Side-chain changes in a minibinder against a DUF86 domain-containing protein

An isoleucine on a helix of the DUF86 domain-containing protein from Hydrogenimonas thermophila was the most distinctive residue of the site studied here, with the starting 77-residue minibinder gathered around its nonpolar side chain. All structures and binding outcomes described below were computed rather than measured.

Target sequence: MIKQKFLQDKELLIKQLRWIEISYEECKKIGIKDNYTIDEFGKFETLCSRYSRGIDFLIRKIFRTIDAYEFENQGTLIDVVNSAHKRGLIDNIDELRIMKDIKNTIVYEYIEDELVDVFEEVLKYCEVLIKIIKNTLGYMENMK

Starting binder sequence: MLSKEEKLEKLAEKFLAFAIKNIGMDSNASIEDVVPYMMVVFAFYDDFIKENADKLSEEAIKELEELYKEYEEIKNQ

This is the structural model for those sequences.
């Protein structure tokens, strides 16, 4: 049961990483501009969505799955993040905070129809997200 | 003159006292462990408040807000 959920979550994280990387590379090629075509805006909107979902999946699901596999579950969000940092999954807590704040801003900007205002920050911090995901996959590969 | 790291350790001593009193943290917790925990709390401040709403009096929240202000001052050096 726990091992099967762990393997399923690892496979899902691998798939999410691939989709995040595809969007990241597409948006890097477009670059930050004053005006976007409909297709370009759609690609950045997709990046924002994958960025946001990737952060939530890591923090709310994956880090908890790792805790459960090592019999450290039942923690609060704070406990889960602290454990991930101790495992070396997150190098810099301040960067993680900024990533989370950008994610929250994305939700706000969708509501206000001003999403373009966050594209540069999302593009920049998507590199940090990708690094955390890769650290996490490396950790999960070694847990066998 | 205290380094940034030394200032964080002194703040973590204050945070530990707060946490023992208000959220039941182990009084034997080492400062080495308290510093990163405190940093996570302040990075996820709203979540921490929500998760501990039943334990935190208005006075505890005011005390925590003062610790948070001191943390931000240290970070901004």
């Amino acid at each position: 049961m726990i091992k099967q959920k762990f393997l399923q979550d690892k496979e899902l994280l691998i798939k999410q990483l691939r989709w995040i990387e595809i969007s990241y590379e597409e948006c890097k090629k477009i670059g930050i501009k004053d005006n976007y075509t409909i297709d370009e805006f759609g690609k950045f909107e997709t990046l924002c969505s994958r960025y946001s979902r990737g952060i939530d999946f890591l923090i709310r699901k994956i880090f908890r799955t790792i805790d459960a596999y090592e019999f450290e579950n039942q923690g609060t969000l704070i406990d889960v993040v602290n454990s991930a940092h101790k495992r070396g999954l997150i190098d810099n807590i301040d960067e993680l905070r900024i990533m989370k704040d950008i994610k929250n801003t994305i939700v706000y900007e969708y509501i206000e129809d001003e999403l373009v205002d966050v594209f540069e920050e999302v593009l920049k911090y998507c590199e940090v997200l990708i690094k955390i995901i890769k650290n996490t996959l490396g950790y999960m590969e070694n847990m066998k | 003159m205290l380094s940034k790291e030394e200032k964080l350790e002194k703040l973590a001593e204050k945070f530990l006292a707060f946490a023992i009193k208000n959220i039941g943290m182990d009084s034997n917790a080492s400062i080495e462990d308290v510093v990163p925990y405190m940093m996570v709390v302040f990075a996820f401040y709203d979540d921490f408040i929500k998760e501990n709403a039943d334990k935190l009096s208005e006075e505890a929240i005011k005390e925590l807000e003062e610790l948070y202000k001191e943390y931000e001052e240290i970070k901004n050096q």

That isoleucine, Ile78, belonged to a hydrophobic patch with the target's Ile59, Leu77, Val81, Ile93 and Leu96, bordered by charged residues including Asp94, Arg97 and Lys100. The binder covered the patch with its second and third helices and the loop between them, while its fourth helix faced Asp94 and Arg97. Every change was made in the binder, and each variant was compared with the template, the best design up to that point.

In the model, Tyr37Ile, in the second helix, appeared to leave the binder much worse at binding the target. The tyrosine had lain against the target's Ile78 and Asn82, whereas the variant could not be placed on the target with confidence. A short, branched side chain probably could not replace the reach and flat face of the ring.

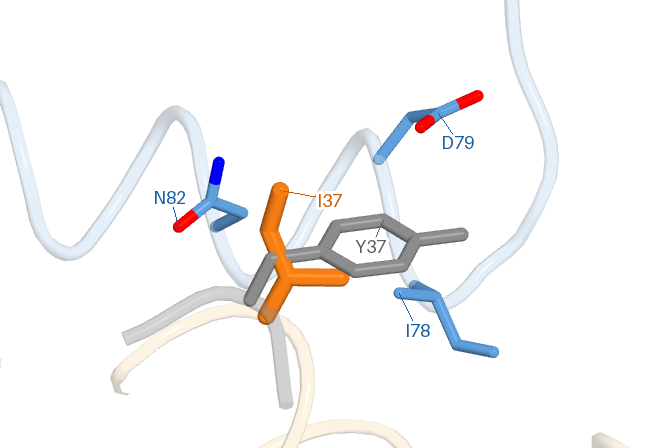
Tyr37Ile beside the target's Ile78, Asp79 and Asn82, with the old side chain in gray, the new one in orange and target residues in blue. Dashes in these pictures mark polar contacts in a single prediction; the text goes by what most predictions agree on, which may be fewer bonds.

Tyr37Phe gave what was predicted to be a poorer binder than the template. The ring still met Ile78 and Asn82, and the binder's Asp47 gained a salt bridge to the target's Lys100, so the contacts did not explain the loss. The tyrosine hydroxyl may have suited the polar surroundings of Asn82, although no hydrogen bond from it was seen.

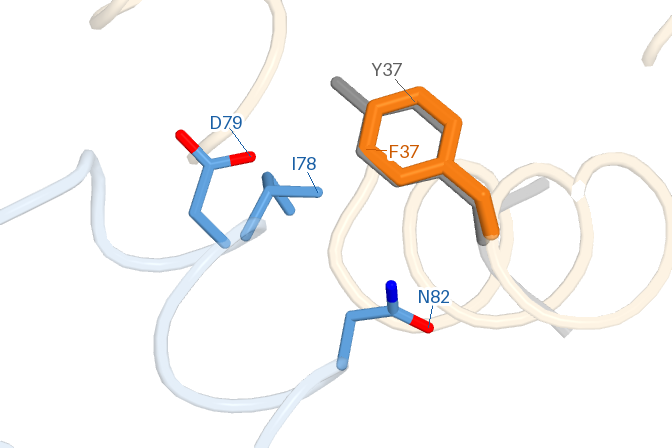
Tyr37Phe with the target's Ile78, Asp79 and Asn82.

For Ala43Ile, Phe44Glu and Asp47Glu together, spanning the loop and its flanking helices, the computed outcome was a large loss. No reliable binding arrangement emerged. In the template, Ala43 had touched the target's Arg97 and Asp47 its Leu77, while Phe44 had nestled among Ile59, Leu77, Ile78, Val81, Leu96 and Lys100. Placing a carboxylate in that largely nonpolar pocket was the likeliest cause, though it was not tested alone.

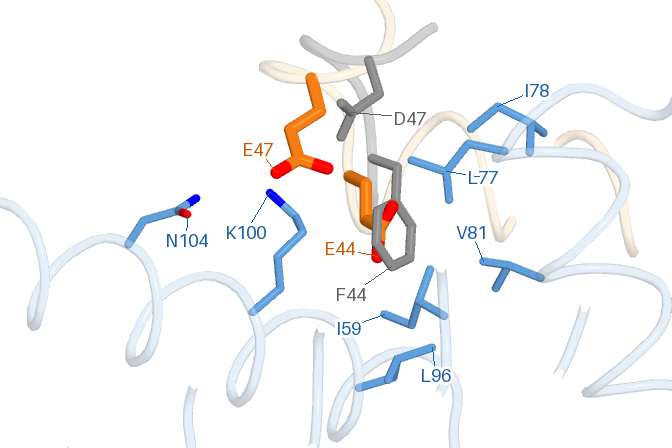
Phe44Glu and Asp47Glu laid onto the earlier design's pose, with the target's Ile59, Leu77, Ile78, Val81, Leu96, Lys100 and Asn104.

Phe48Tyr, in the third helix, appeared in the model to weaken binding. Both rings rested on the target's Ile78, and the added hydroxyl found no partner on the target. A polar group may have been costly beside this nonpolar surface, but the contacts themselves showed no difference.

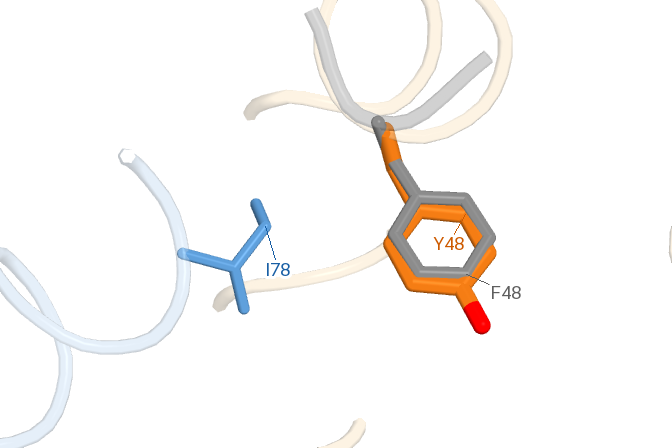
Phe48Tyr with the target's Ile78.

With Lys75Met, in the fourth helix, the binder was expected to bind better than the template. The lysine had formed a salt bridge with the target's Asp94 but had also held its positive charge close to Arg97. Methionine lay against Asp94 without any charge, suggesting that relief of the repulsion outweighed the lost ion pair. This variant became the template.

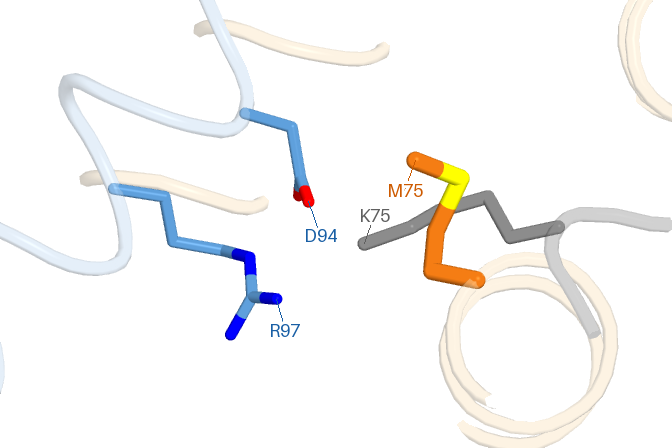
Lys75Met with the target's Asp94 and Arg97.

The predicted outcome of Met39Lys, in the second helix, was a gain. Lysine kept the methionine's contact with the target's Ile93 and added a salt bridge to Asp94, its hydrocarbon stem and charged tip apparently suiting this boundary between nonpolar and acidic surface. The binder's Met75 left Asp94, while its Tyr68 gained a hydrogen bond and its Glu72 a salt bridge to the target's Arg97. The change was carried forward alongside Lys75Met.

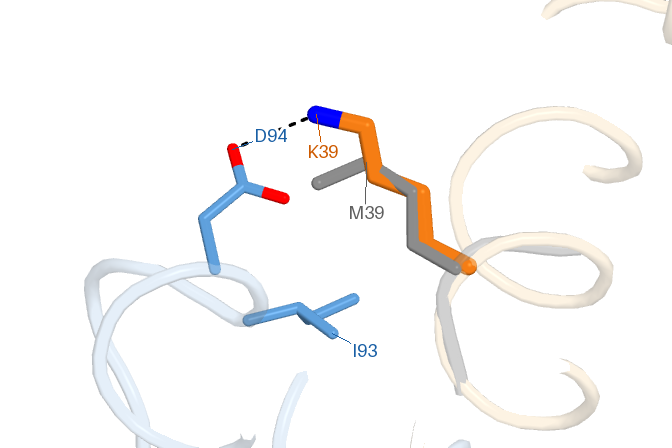
Met39Lys with the target's Ile93 and Asp94.

In the model, Val41Ala left the binder no better or worse at binding. Valine and alanine alike only grazed the target's Ile78 from the second helix, which probably explained the tolerance. The binder's Pro36 lost its contact with the target's His85 at no evident cost, and the template was retained.

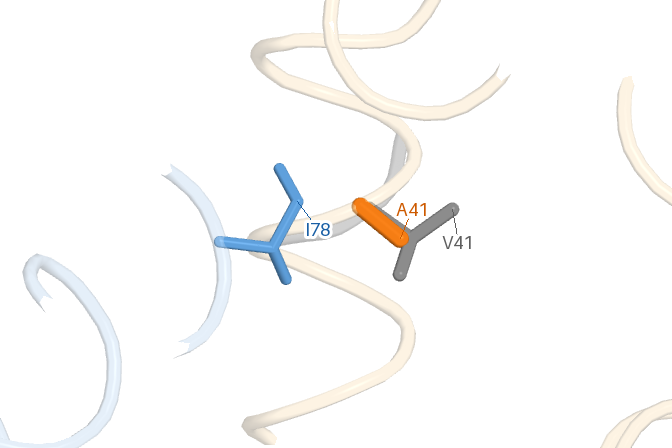
Val41Ala with the target's Ile78.

Pro36Val, Ser57Asp and Lys69Glu together gave a binder predicted to be on par with the template. Valine took over the proline's contact with the target's His85, and the binder's Lys39 lay more closely against Asp94. Position 57, in a loop, and position 69, in the fourth helix, had no lasting contact with the target before or after, so their new negative charges probably had little to act on.

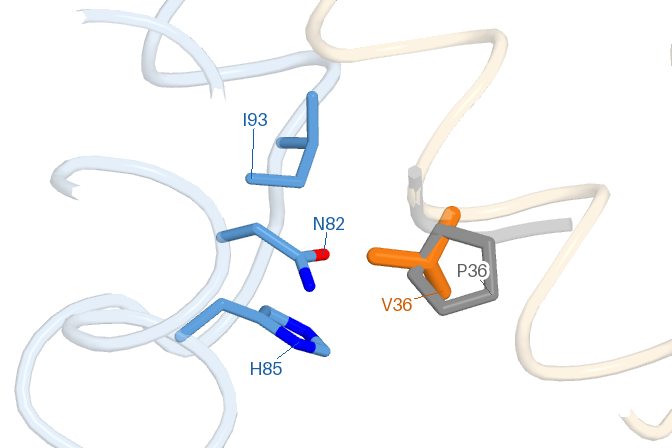
Pro36Val with the target's Asn82, His85 and Ile93.

For Pro36Val alone, the computed outcome was neither a gain nor a loss. Either residue rested against the target's His85 from the second helix, indicating that another small nonpolar side chain could stand in for the proline ring.

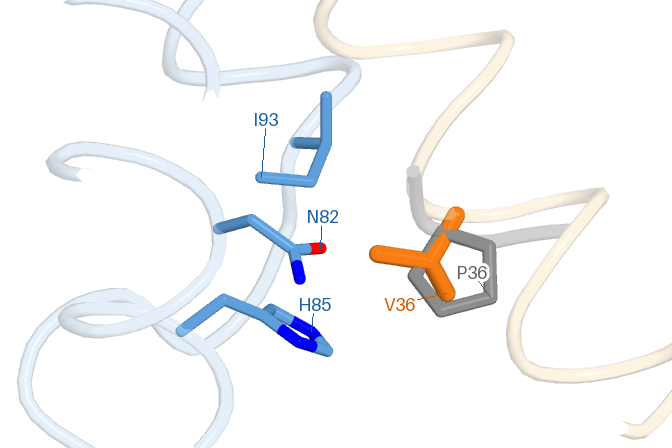
Pro36Val as a single change, with the target's Asn82, His85 and Ile93.

Pro36Thr, Asp47Phe and Glu72Gln together appeared to make the modelled binding far worse. Threonine still met the target's His85. Phenylalanine remained on Leu77 but could not form the salt bridge that Asp47 made with Arg60 in this template, and glutamine gave up the one between Glu72 and Arg97. The binder's Lys39 also lost Ile93 and Asp94, and a backbone hydrogen bond between its Ala43 and the target's Lys100 disappeared. Removing acidic partners from a basic rim was a plausible cause, but no single change could be blamed.

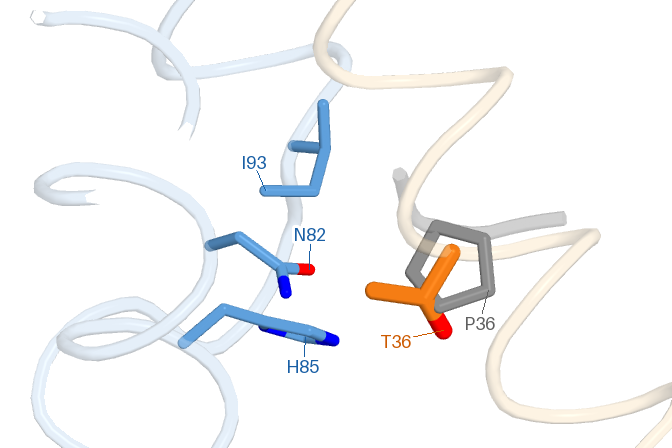
Pro36Thr with the target's Asn82, His85 and Ile93.

The variant carrying Val40Ile, Phe48Trp and Glu51Thr was predicted to be a poorer binder than the template. In the second helix, isoleucine added the target's Asn82 to the valine's contacts with Ile78, Val81 and Ile93. In the third, tryptophan stayed on Ile78, while threonine kept Thr76 but lost the glutamate's contact with Leu77 and its hydrogen bond to that residue's backbone. The shorter reach at position 51 or the bulkier ring at 48 might have been responsible.

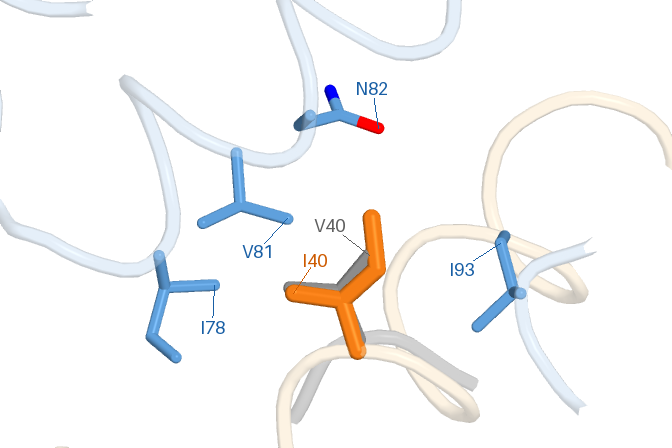
Val40Ile with the target's Ile78, Val81, Asn82 and Ile93.

Lys39Glu produced a loss in computed binding. Glutamate still lay on the target's Ile93, but the salt bridge to Asp94 was gone, as were the bonds from the binder's Tyr68 and Glu72 to Arg97, and Met75 returned to Asp94. Together with the earlier replacement of methionine, this charge reversal suggested that the position favored a positive tip facing Asp94.

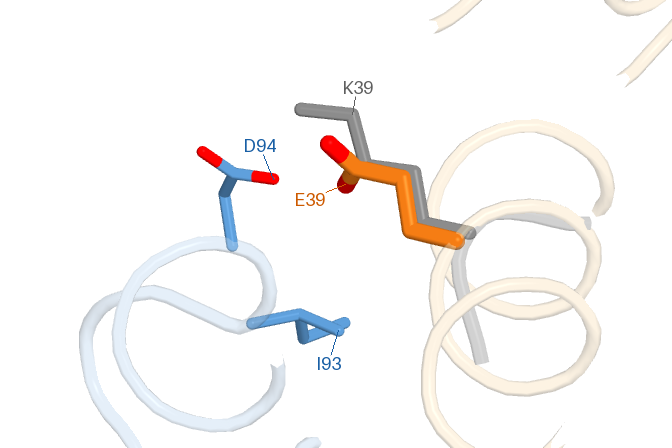
Lys39Glu with the target's Ile93 and Asp94.

In the model, Asp33Asn, in the second helix, made no clear difference to binding. The aspartate had only brushed the target's Lys86, and asparagine made no persistent contact, so this charge appeared peripheral. The salt bridge from the binder's Asp47 to Arg60 also lapsed, suggesting that it was not essential by itself.

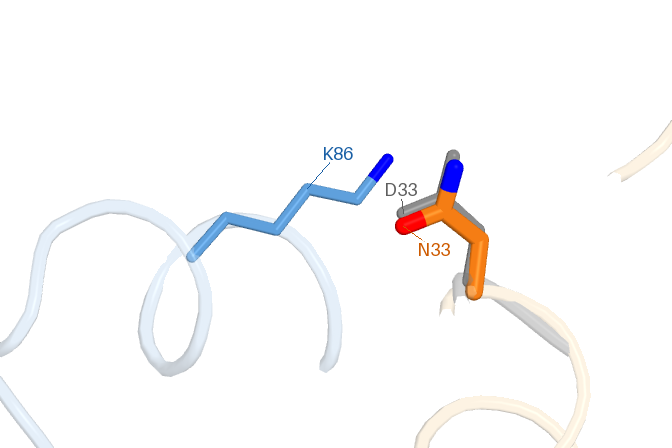
Asp33Asn with the target's Lys86.

Tyr71Asp, in the fourth helix, gave a binder expected to be weaker than the template. The tyrosine, hydrogen-bonded to the target's Asp94 in the starting design, had only marginal contact with Asp94 and Arg97 in this template. Aspartate formed a salt bridge with Arg97, so the contacts did not account for the loss. Its charge may have been unwelcome near Asp94, or the ring may have supported the binder's own fold.

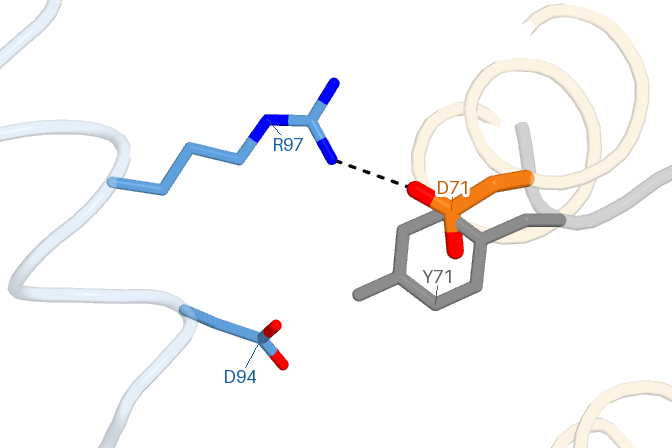
Tyr71Asp with the target's Asp94 and Arg97.

For Val40Ile, Val41Ala and Ala43Ile together, all in the second helix, the predicted outcome was a gain. Ile40 again extended to the target's Asn82, and Ala41 stayed at the margin of Ile78. Where Ala43 had rested on Arg97, isoleucine also reached Leu96 and Lys100, keeping the backbone hydrogen bond to the latter. Arg97 exchanged the binder's Tyr68 and Glu72 for contact with Met75 and a hydrogen bond from Asn76, and Phe44 drew away from Ile78.

Fuller nonpolar packing was the probable benefit, since Val41Ala alone had been neutral. Neither isoleucine was tested singly, however, and each had appeared in a losing combination. All three changes entered the template.

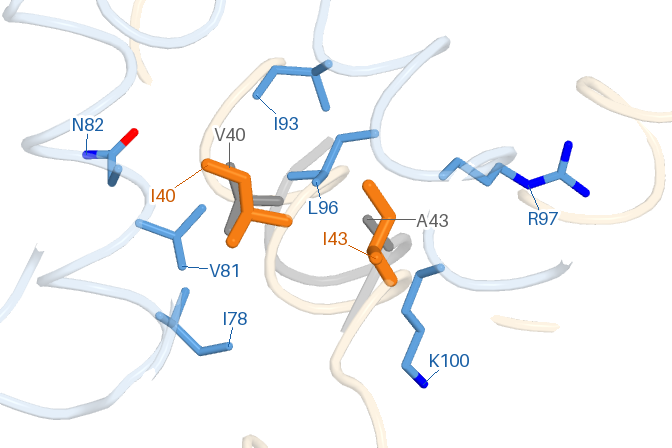
Val40Ile and Ala43Ile with the target's Ile78, Val81, Asn82, Ile93, Leu96, Arg97 and Lys100.

In the model, Lys39Ala, Asp47Glu and Phe48Val together left the binder much worse at binding. Alanine lost the salt bridge to the target's Asp94 and scarcely reached Ile93, while valine offered Ile78 a smaller surface than the ring had. The binder's Ile43 lost its backbone hydrogen bond to Lys100, and Glu51 lost both its contact with Thr76 and its bond to the Leu77 backbone. Glu47 kept Leu77 and paired with Lys100 as well as Arg60, Tyr37 gained a hydrogen bond to Asp79, and Ala41 settled on Ile78. These additions apparently could not offset the truncations at 39 and 48, though the individual effects remained unresolved.

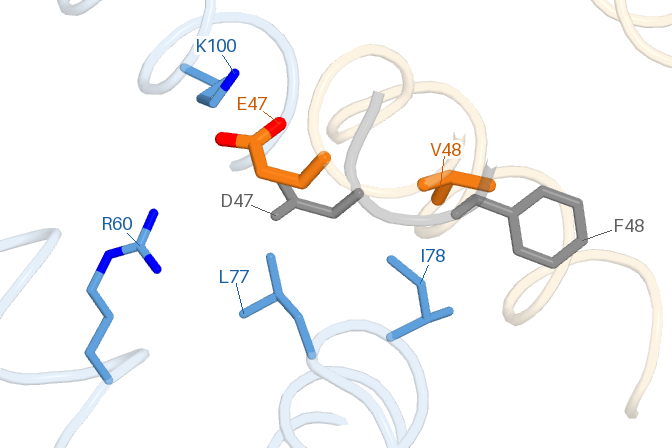
Asp47Glu and Phe48Val with the target's Arg60, Leu77, Ile78 and Lys100.

The best design overall therefore carried Met39Lys, Val40Ile, Val41Ala, Ala43Ile and Lys75Met. It was predicted to bind far better than the starting design, with a confidently modelled interface.

Final binder sequence: MLSKEEKLEKLAEKFLAFAIKNIGMDSNASIEDVVPYMKIAFIFYDDFIKENADKLSEEAIKELEELYKEYEEIMNQ

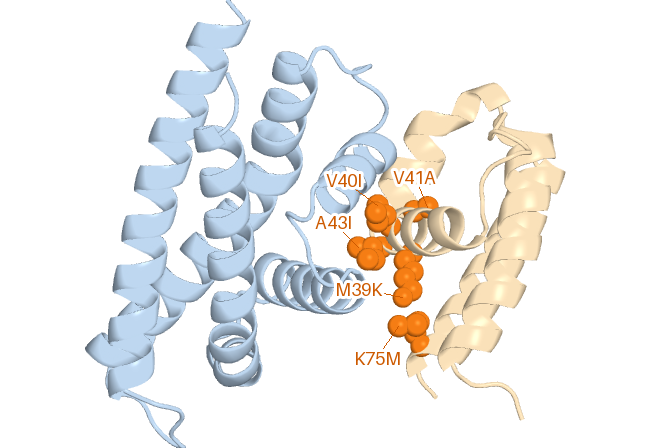
The whole final complex, with the target in pale blue, the binder in pale orange and side chains that differ from the start as orange spheres.

The predictions favored a binder that covered the target's hydrophobic patch closely: tyrosine at 37 over Ile78 and Asn82, phenylalanine at 44 in the pocket lined by Ile59, Leu77, Val81 and Leu96, and phenylalanine at 48 on Ile78. Isoleucines at 40 and 43 were favored as part of a combination. Around this core, the models preferred lysine at 39 across Ile93 and Asp94, and uncharged methionine at 75 beside Arg97. Asp47 facing Arg60 and Glu51 reaching the Leu77 backbone seemed worth keeping, on evidence from combined changes only, while positions 33, 36, 41, 57 and 69 tolerated the replacements made in the neutral variants.

The predictions argued against replacing Tyr37, adding a hydroxyl at 48, placing an acid at 39 or 71, or holding a positive charge at 75, and, less directly, against a charge at 44 or a small residue at 48. A new salt bridge did not guarantee better predicted binding; the one at 39, which accompanied a gain, came with the existing nonpolar contact intact.